An arginine on a helix of the target, an ArsR-family transcriptional regulator from Aeromonadales, lies where the heavy-chain loops of an antibody Fv converge. None of the antibodies described here has been made or assayed, so every structure and binding effect is a prediction.

Target sequence: MNTLNIEEYTKIFSALGHPIRLNIACGLYRNGKCNVNTMSERLNISQALVSQHVKILKEAGIIEGKREGNIIWYSISSEKTKKLLSCVDLNLCNCK

Starting Fv: VH: EVQLVESGAEVKKPGSSVKVSCKASGDSFSNSAFSWVRQAPGQGLEWMGGLDLILQTTNYAQKFQGRVTITADESTSTAYMELSSLRSEDTAVYYCARRVILWNPPSYSAPKNHVWGQGTTVTVSS VL: QSALTQPASVSGSLGQSVTISCTGSSSNDLSDWIVSWYQQHPGKAPNLMIYDTKRPSGVSNRFSGSKSGNTASLTISGLQAEDEADYYCSSGAGYGKRVFGGGTKLTVL

The two are predicted to dock like this:
């Protein structure tokens, strides 16, 4: 069945429609799992602000967290999002 | 033991361009985030732009948008900043700065490797 | 005009403490950004002193940083003659951008 789920894609596009969240998602897609501390340092934003954006991505089903010790590691859990990221932004579609 | 070595001083005429190089030593070049910062005589530090090699993004301060280009060559471990359409007010010392941040370190990392180059004096005069 | 406000100068006597402030704007609230502090002696490149209230390896414990709401502070205790320098705060801004404060000249009396 090749039908488009408009509601599901609308949630994904809405969650990715912010520069910080798009950067987080592309970083995870390109480089693998990451934690809030590293995201904070690399994006030069507070951990509190990163956590707010990570929560939005998680609630949209784009990423999931896995606890390893005292650290939560986030990764892309949405196959639809991986496909979108490979195609939507040509500068971000380099998967090598 | 990360070090940044910038290219030598330059004297330029108005309307020309300058390209400053910043050679990085040590490992992990591909994990770098570079910034270019200038300082006019007697003035403060002014951020011009940056390049994040992990995120593969470039960003420029609005003041320099359209005149500045920041690039890197991984094969030579060198970052570059090119400023075009030079004016006398572009006379300054130009610094490169580098941060190395691993994307998924195995444990908590202490704050950073921030390293600055020695600065490149660019003089723009007729 | 800098997006970050610092006093133009501060002074203190040998052995005393000084605090240098850095205040964001309504459009660049420092509670959202990592703030760094740099020391610059004449003719030299800046040197990182504080990153997000933490001291890098090799920086004297006389230097400390704090942040509360829209204001960050650098405190230097036990002032020494070599602390006389210019000090800059810096924060993230926008999407992958940074800004510097106007700088503060510290004079040791």
């Amino acid at each position: 069945m090749n039908t488009l789920n408009i509601e599901e894609y609308t949630k994904i596009f809405s969650a990715l429609g912010h520069p910080i969240r798009l950067n987080i998602a592309c970083g995870l897609y390109r480089n693998g799992k990451c934690n809030v501390n590293t995201m904070s340092e690399r994006l030069n934003i507070s951990q509190a602000l990163v956590s707010q954006h990570v929560k939005i991505l998680k609630e949209a089903g784009i990423i999931e967290g896995k606890r390893e010790g005292n650290i939560i590691w986030y990764s892309i859990s949405s196959e639809k999002t991986k496909k979108l990221l490979s195609c939507v932004d040509l500068n971000l579609c380099n998967c090598k | 033991e990360v070090q940044l070595v910038e290219s030598g001083a330059e004297v330029k005429k108005p309307g020309s361009s300058v390209k400053v190089s910043c050679k990085a030593s040590g490992d992990s070049f591909s994990n770098s985030a570079f910034s270019w910062v200038r300082q006019a005589p007697g003035q403060g530090l002014e951020w011009m732009g940056g390049l994040d090699l992990i995120l593969q993004t470039t960003n420029y301060a609005q003041k320099f948008q359209g005149r500045v280009t920041i690039t890197a060559d991984e094969s030579t471990s060198t970052a570059y900043m090119e400023l075009s359409s030079l004016r006398s007010e572009d006379t300054a010392v130009y610094y490169c700065a580098r941060r190395v941040i691993l994307w998924n370190p195995p444990s908590y990392s202490a704050p950073k490797n921030h390293v600055w180059g020695q600065g490149t004096t660019v003089t723009v005069s007729s | 005009q800098s997006a970050l406000t610092q006093p133009a100068s501060v002074s203190g006597s040998l052995g005393q403490s000084v605090t240098i402030s850095c205040t964001g704007s309504s459009s660049n609230d420092l509670s959202d950004w990592i703030v760094s502090w740099y020391q610059q002696h004449p003719g030299k490149a800046p040197n990182l002193m504080i990153y997000d209230t933490k001291r890098p390896s090799g920086v004297s414990n006389r230097f400390s940083g704090s942040k509360s709401g829209n204001t960050a502070s650098l405190t230097i205790s036990g002032l020494q003659a070599e602390d006389e320098a210019d000090y800059y705060c810096s924060s993230g801004a926008g999407y992958g951008k940074r800004v510097f404060g106007g700088g503060t000249k510290l004079t040791v009396l």

Numbering is sequential along each chain. The arginine is target Arg42. The heavy chain also covers target Gly27 to Cys34, while the light chain follows target Asn44 to Ser46 and reaches target Pro19. Each design is compared with the working design, the best so far, beginning with this Fv.

## Design 1: light-chain Tyr95

In which direction does light-chain p.Tyr95Phe shift affinity? Neither; predicted affinity is about the same.

This CDR-L3 tyrosine rests against target Pro19. Phenylalanine keeps that contact and also meets target His18 and Ile20, with no net benefit. The hydroxyl appears dispensable, but the working design keeps tyrosine.

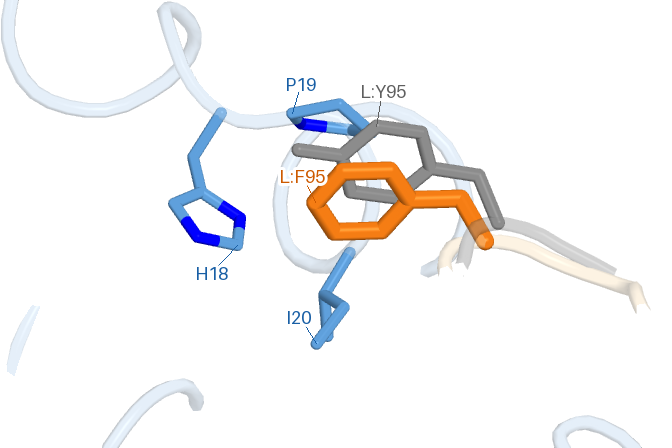
Light-chain p.Tyr95Phe, with the old side chain gray, the new one orange, and target His18, Pro19 and Ile20 blue. The close-ups each come from a single predicted structure, whose polar contacts are dashed; the discussion ignores those that don't recur across predictions.

## Design 2: heavy-chain Tyr108

Does heavy-chain p.Tyr108Pro hurt or help binding? It is predicted to help.

The CDR-H3 tyrosine lies against target Asn37, whereas proline meets target Ile71. Elsewhere, heavy-chain Lys112 gains a salt bridge to target Glu41, and the heavy-chain Ile54 backbone gains a hydrogen bond to target Asn31. Proline restricts the backbone and may hold the loop in a more suitable shape. This becomes the working design.

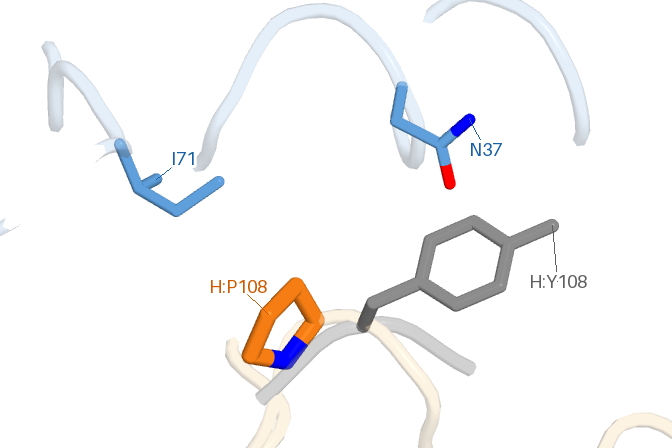
Heavy-chain p.Tyr108Pro with target Asn37 and Ile71.

## Design 3: heavy-chain Asn104, light-chain Gly92

Does heavy-chain p.Asn104Phe / light-chain p.Gly92Gln undermine what the working design does well? Yes, predicted binding is far worse.

The CDR-H3 asparagine only grazes target Asn31, Lys33 and Trp73, and the CDR-L3 glycine brushes target Asn44. The variant cannot be placed reliably on the target. Crowding by either larger side chain is possible, but the cause is unresolved. Both substitutions are dropped.

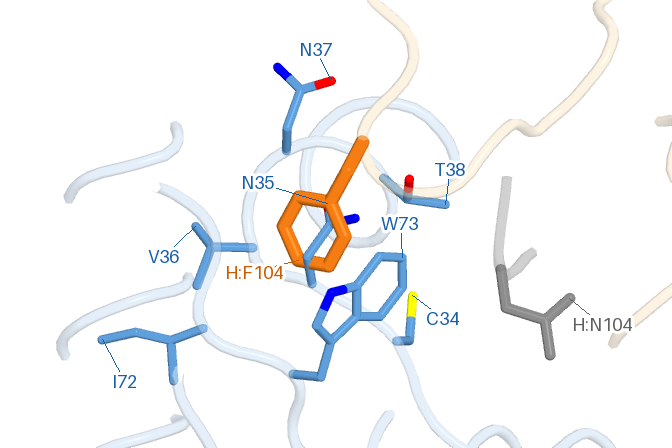
Heavy-chain p.Asn104Phe, overlaid on the earlier design's pose, near target Cys34, Asn37, Thr38 and Trp73.

## Design 4: light-chain Gly94

If we make light-chain p.Gly94Ile, do we lose affinity? No, we are predicted to gain it.

The CDR-L3 glycine makes no lasting contact, while isoleucine reaches target Pro19. Covering that nonpolar ring with a hydrophobic side chain plausibly explains the gain. Isoleucine joins the working design.

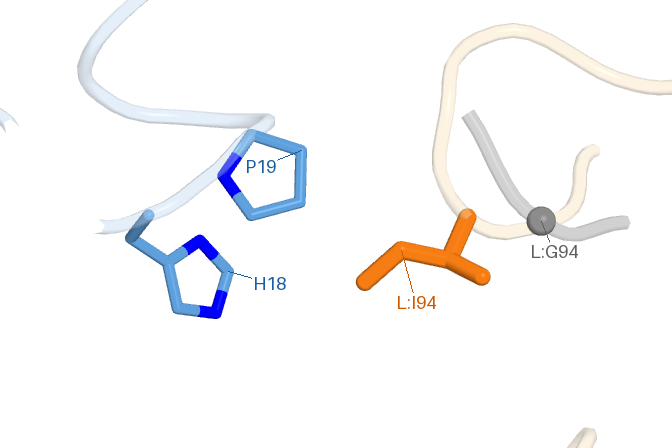
Light-chain p.Gly94Ile with target His18 and Pro19.

## Design 5: heavy-chain Asn31, light-chain Ile34

Which way does heavy-chain p.Asn31Glu / light-chain p.Ile34Leu move affinity? Upward; affinity is expected to rise.

In CDR-H1, glutamate keeps asparagine's backbone hydrogen bond to target Arg42. In CDR-L1, leucine keeps the backbone pairing with target Asn44 and the packing against target Asn44 and Ile45. Heavy-chain Asn104 gains a hydrogen bond to the target Asn31 backbone. These contacts do not clearly explain the gain, and neither substitution can be credited alone. Both are carried forward.

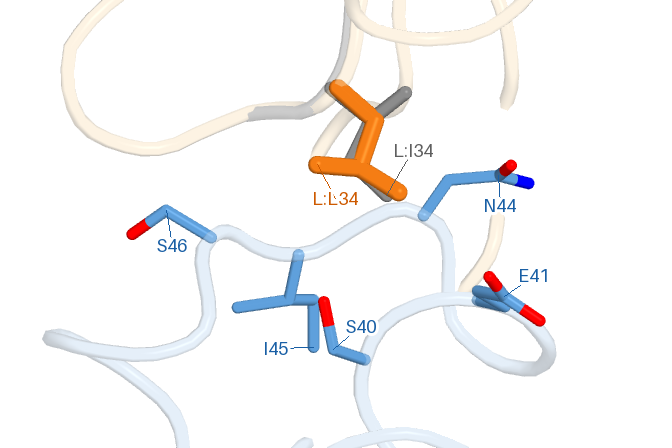
Light-chain p.Ile34Leu with target Glu41, Asn44, Ile45 and Ser46.

## Design 6: heavy-chain Ile54

Does heavy-chain p.Ile54Asp help or hurt? It hurts predicted binding.

The CDR-H2 isoleucine presses against target Asn31 and Arg42. Aspartate keeps the backbone bond to the former but trades the packing for a salt bridge to the latter. Although neighbouring residues gain contacts, heavy-chain Glu31 and Ser32 lose their backbone bonds to target Arg42. That arginine already pairs with heavy-chain Asp52, so nonpolar cover may serve it better than another charge. Isoleucine stays.

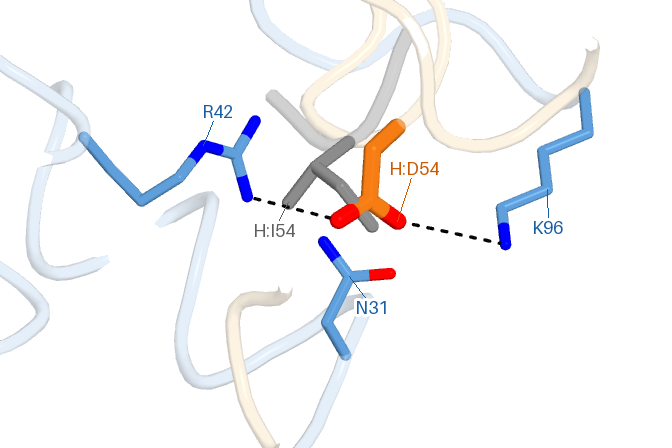
Heavy-chain p.Ile54Asp with target Asn31, Arg42 and Lys96.

## Design 7: light-chain Arg98

Does light-chain p.Arg98Lys undermine the working design? No, it keeps pace in predicted binding.

The CDR-L3 arginine hydrogen-bonds to target Asn44, which the shorter lysine only skims. That bond seems to add little, perhaps because water can replace it. Arginine is retained.

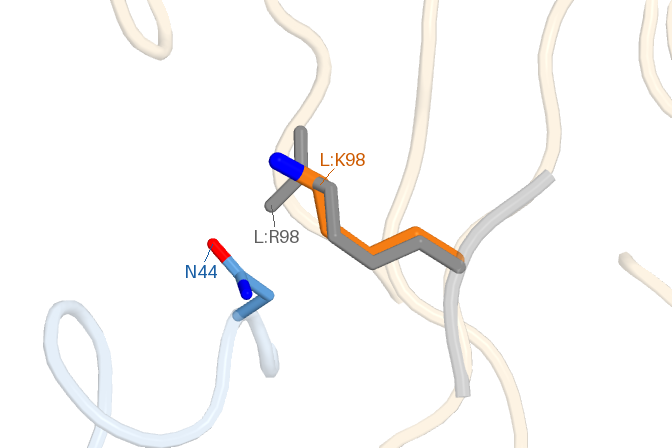
Light-chain p.Arg98Lys with target Asn44.

## Design 8: heavy-chain Arg99

Do we lose affinity with heavy-chain p.Arg99Thr? No, computed affinity holds roughly level.

The CDR-H3 arginine donates hydrogen bonds to the backbone of target Glu41 and Arg42. Threonine has no persistent contact, though heavy-chain Pro108 settles against target Ile71 again. Either the lost bonds are worth little or that packing offsets them. The working design is unchanged.

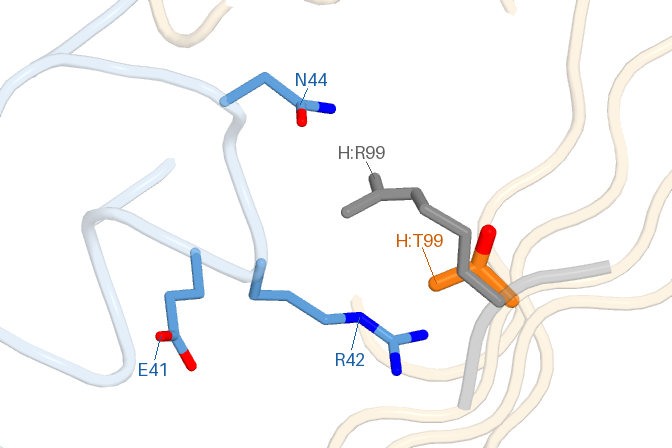
Heavy-chain p.Arg99Thr with target Glu41, Arg42 and Asn44.

## Design 9: light-chain Asp32

In which direction does light-chain p.Asp32Val shift affinity? Downward; affinity is predicted to drop.

Both residues pair backbone to backbone with target Ser46 and touch target Leu49. However, neighbouring light-chain Ser31 loses its backbone bond to target Ser46. Valine, branched close to the main chain, may subtly reshape CDR-L1. Aspartate stays.

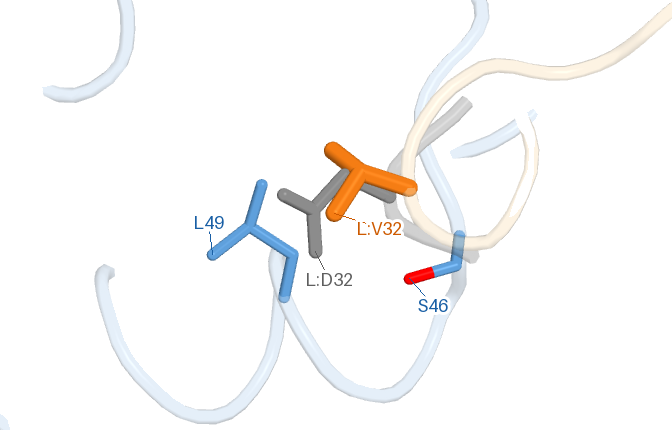
Light-chain p.Asp32Val with target Ser46 and Leu49.

## Design 10: heavy-chain Lys112

Does heavy-chain p.Lys112Arg hurt or help? Neither; modelled binding is about the same.

The CDR-H3 lysine lies along target Glu41 and forms a salt bridge with it. Arginine loses the packing but preserves the bridge, suggesting that either positive side chain serves. Lysine remains.

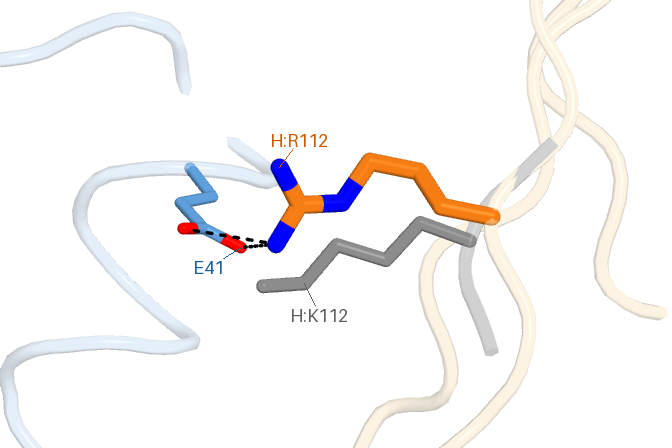
Heavy-chain p.Lys112Arg with target Glu41.

## Design 11: light-chain Trp33

Does light-chain p.Trp33His undermine the working design? Yes, it weakens predicted binding.

The CDR-L1 tryptophan leans on target Ile45. Histidine makes only glancing contact with target Asn44 to Ser46, and light-chain Ser31 loses its bond to target Ser46. The smaller, more polar ring probably covers the isoleucine poorly. Tryptophan is kept.

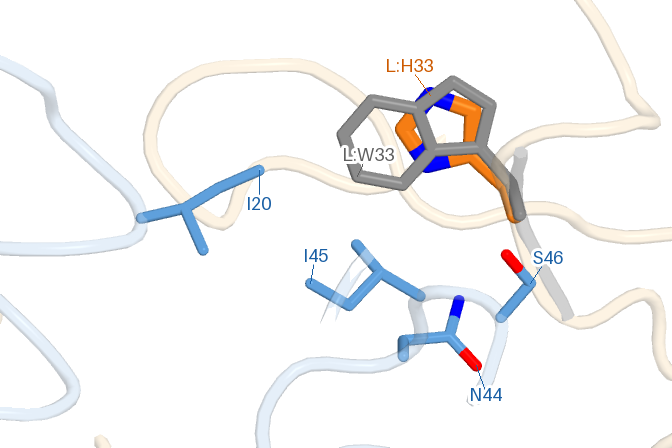
Light-chain p.Trp33His with target Ile20, Asn44, Ile45 and Ser46.

## Design 12: light-chain Trp33

If we make light-chain p.Trp33Asp instead, do we lose affinity? Yes, predicted affinity falls steeply.

Aspartate scarcely reaches target Asn44 and Ile45. Beyond the lost tryptophan packing, light-chain Ser31 releases target Ser46 and light-chain Ile94 leaves target Pro19. With histidine, this suggests that the penalty grows as the side chain becomes smaller and more polar beside a hydrophobic surface. The substitution is dropped.

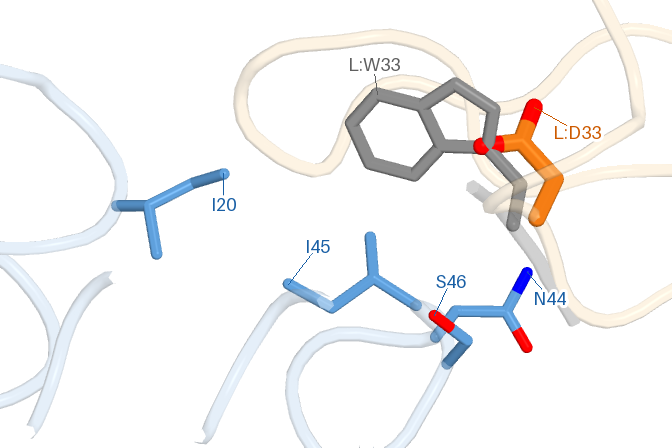
Light-chain p.Trp33Asp with target Ile20, Asn44, Ile45 and Ser46.

## Design 13: heavy-chain Trp103

Which way does heavy-chain p.Trp103Val move affinity? Downward; a large drop is expected.

The CDR-H3 tryptophan fits against target Gly27, Leu28, Asn31 and Cys34 and hydrogen-bonds to the target Gly32 backbone. Valine merely brushes target Thr38 and Trp73. Heavy-chain backbone bonds to target Arg42 and Asn31 also disappear, so the broad indole ring may anchor the surrounding loops. Tryptophan stays.

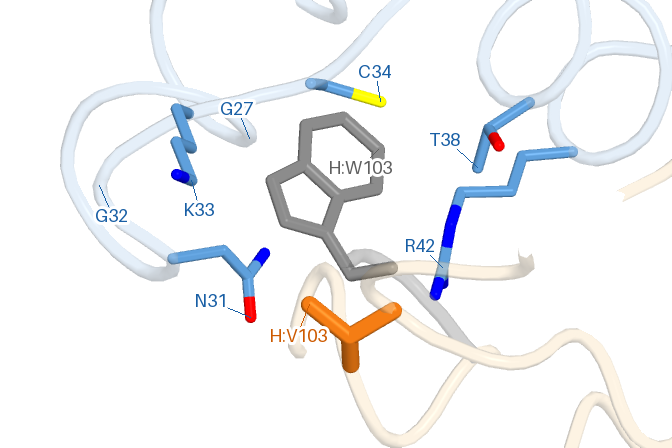
Heavy-chain p.Trp103Val with target Gly27, Asn31, Gly32, Cys34 and Thr38.

## Design 14: heavy-chain Asp52

Does heavy-chain p.Asp52Gln help or hurt? It hurts predicted binding severely.

The CDR-H2 aspartate forms a salt bridge with target Arg42, whereas the longer, neutral glutamine bonds to that residue's backbone. The Fv shifts, and heavy-chain Glu31, Ser32 and Arg99 lose their bonds to the same arginine. The charge pair probably organizes this network. Aspartate is retained.

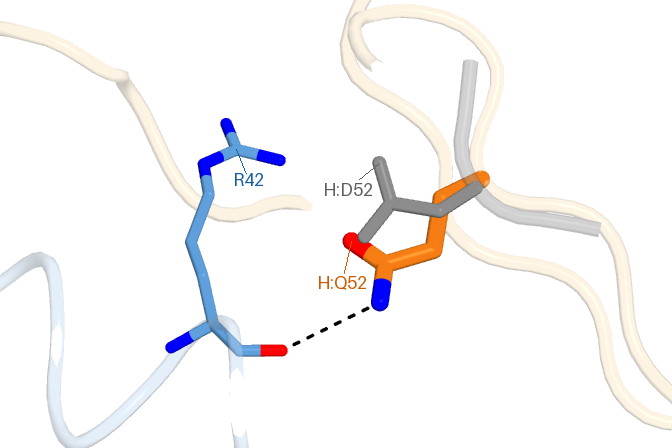
Heavy-chain p.Asp52Gln with target Arg42.

## Design 15: heavy-chain Arg99 and Trp103

Does heavy-chain p.Arg99Thr / p.Trp103His undermine the working design? Yes, computed binding is much weaker.

Threonine again gives up the bonds to target Glu41 and Arg42, and histidine retains only tryptophan's contact with target Asn31. The bridge from heavy-chain Lys112 to target Glu41 also breaks. Since p.Arg99Thr alone is tolerated, histidine is the likely cause, its ring apparently too small to span the site. Neither is kept.

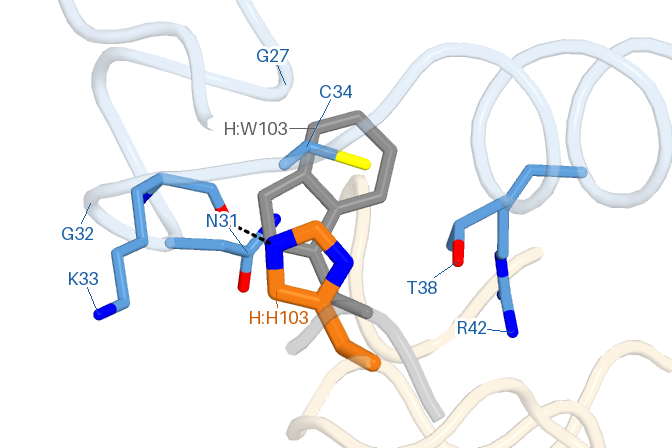
Heavy-chain p.Trp103His with target Gly27, Asn31, Gly32 and Cys34.

## Design 16: heavy-chain Trp103, light-chain Tyr95

If we make heavy-chain p.Trp103Leu / light-chain p.Tyr95Phe, do we lose affinity? Yes, the predicted loss is large.

Phenylalanine preserves the contact with target Pro19 and is neutral in the starting Fv, which points to leucine. Of tryptophan's partners, leucine keeps only target Asn31, and heavy-chain Glu31, Ser32 and Asp52 lose their hold on target Arg42. Hydrophobicity alone seems unable to replace the indole's size and hydrogen bond. Both substitutions are dropped.

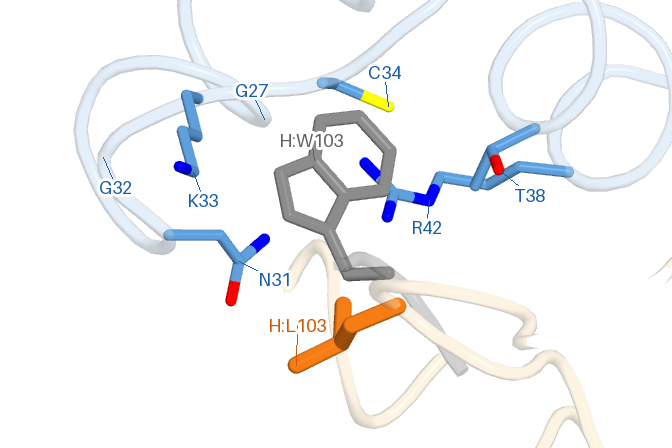
Heavy-chain p.Trp103Leu with target Gly27, Asn31, Cys34 and Arg42.

## What the target wants

Design 5 ranks best overall, combining heavy-chain p.Asn31Glu / p.Tyr108Pro with light-chain p.Ile34Leu / p.Gly94Ile. It is predicted to bind far better than the starting Fv, with a confidently modelled interface.

Its sequence: VH: EVQLVESGAEVKKPGSSVKVSCKASGDSFSESAFSWVRQAPGQGLEWMGGLDLILQTTNYAQKFQGRVTITADESTSTAYMELSSLRSEDTAVYYCARRVILWNPPSPSAPKNHVWGQGTTVTVSS VL: QSALTQPASVSGSLGQSVTISCTGSSSNDLSDWLVSWYQQHPGKAPNLMIYDTKRPSGVSNRFSGSKSGNTASLTISGLQAEDEADYYCSSGAIYGKRVFGGGTKLTVL

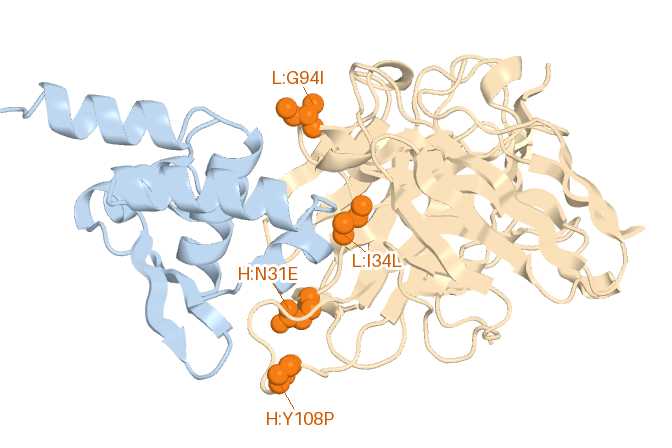
The final complex, with the target pale blue, the Fv pale orange, and side chains that differ from the start as orange spheres.

The predictions favor an interface built on heavy-chain Asp52, heavy-chain Trp103 and light-chain Trp33. The first supplies a short acidic partner for target Arg42, with nonpolar cover from heavy-chain Ile54. The second lays a large, hydrogen-bonding ring against the target between Gly27 and Cys34. The third covers target Ile45, while the CDR-L1 backbone pairs with target Asn44 and Ser46.

Around these, the predictions favor proline at heavy-chain 108 and a hydrophobic side chain at light-chain 94, facing target Pro19. Heavy-chain Glu31 and light-chain Leu34 are supported only as a pair. Taken singly, phenylalanine at light-chain 95, lysine at light-chain 98, threonine at heavy-chain 99 and arginine at heavy-chain 112 are tolerated.

The predictions argue against shrinking either tryptophan, replacing heavy-chain Asp52 with a neutral amide, placing aspartate at heavy-chain 54 or valine at light-chain 32, and enlarging heavy-chain 104 and light-chain 92 together. Even a new salt bridge can accompany weaker predicted binding when the packing and backbone hydrogen bonds around it are lost.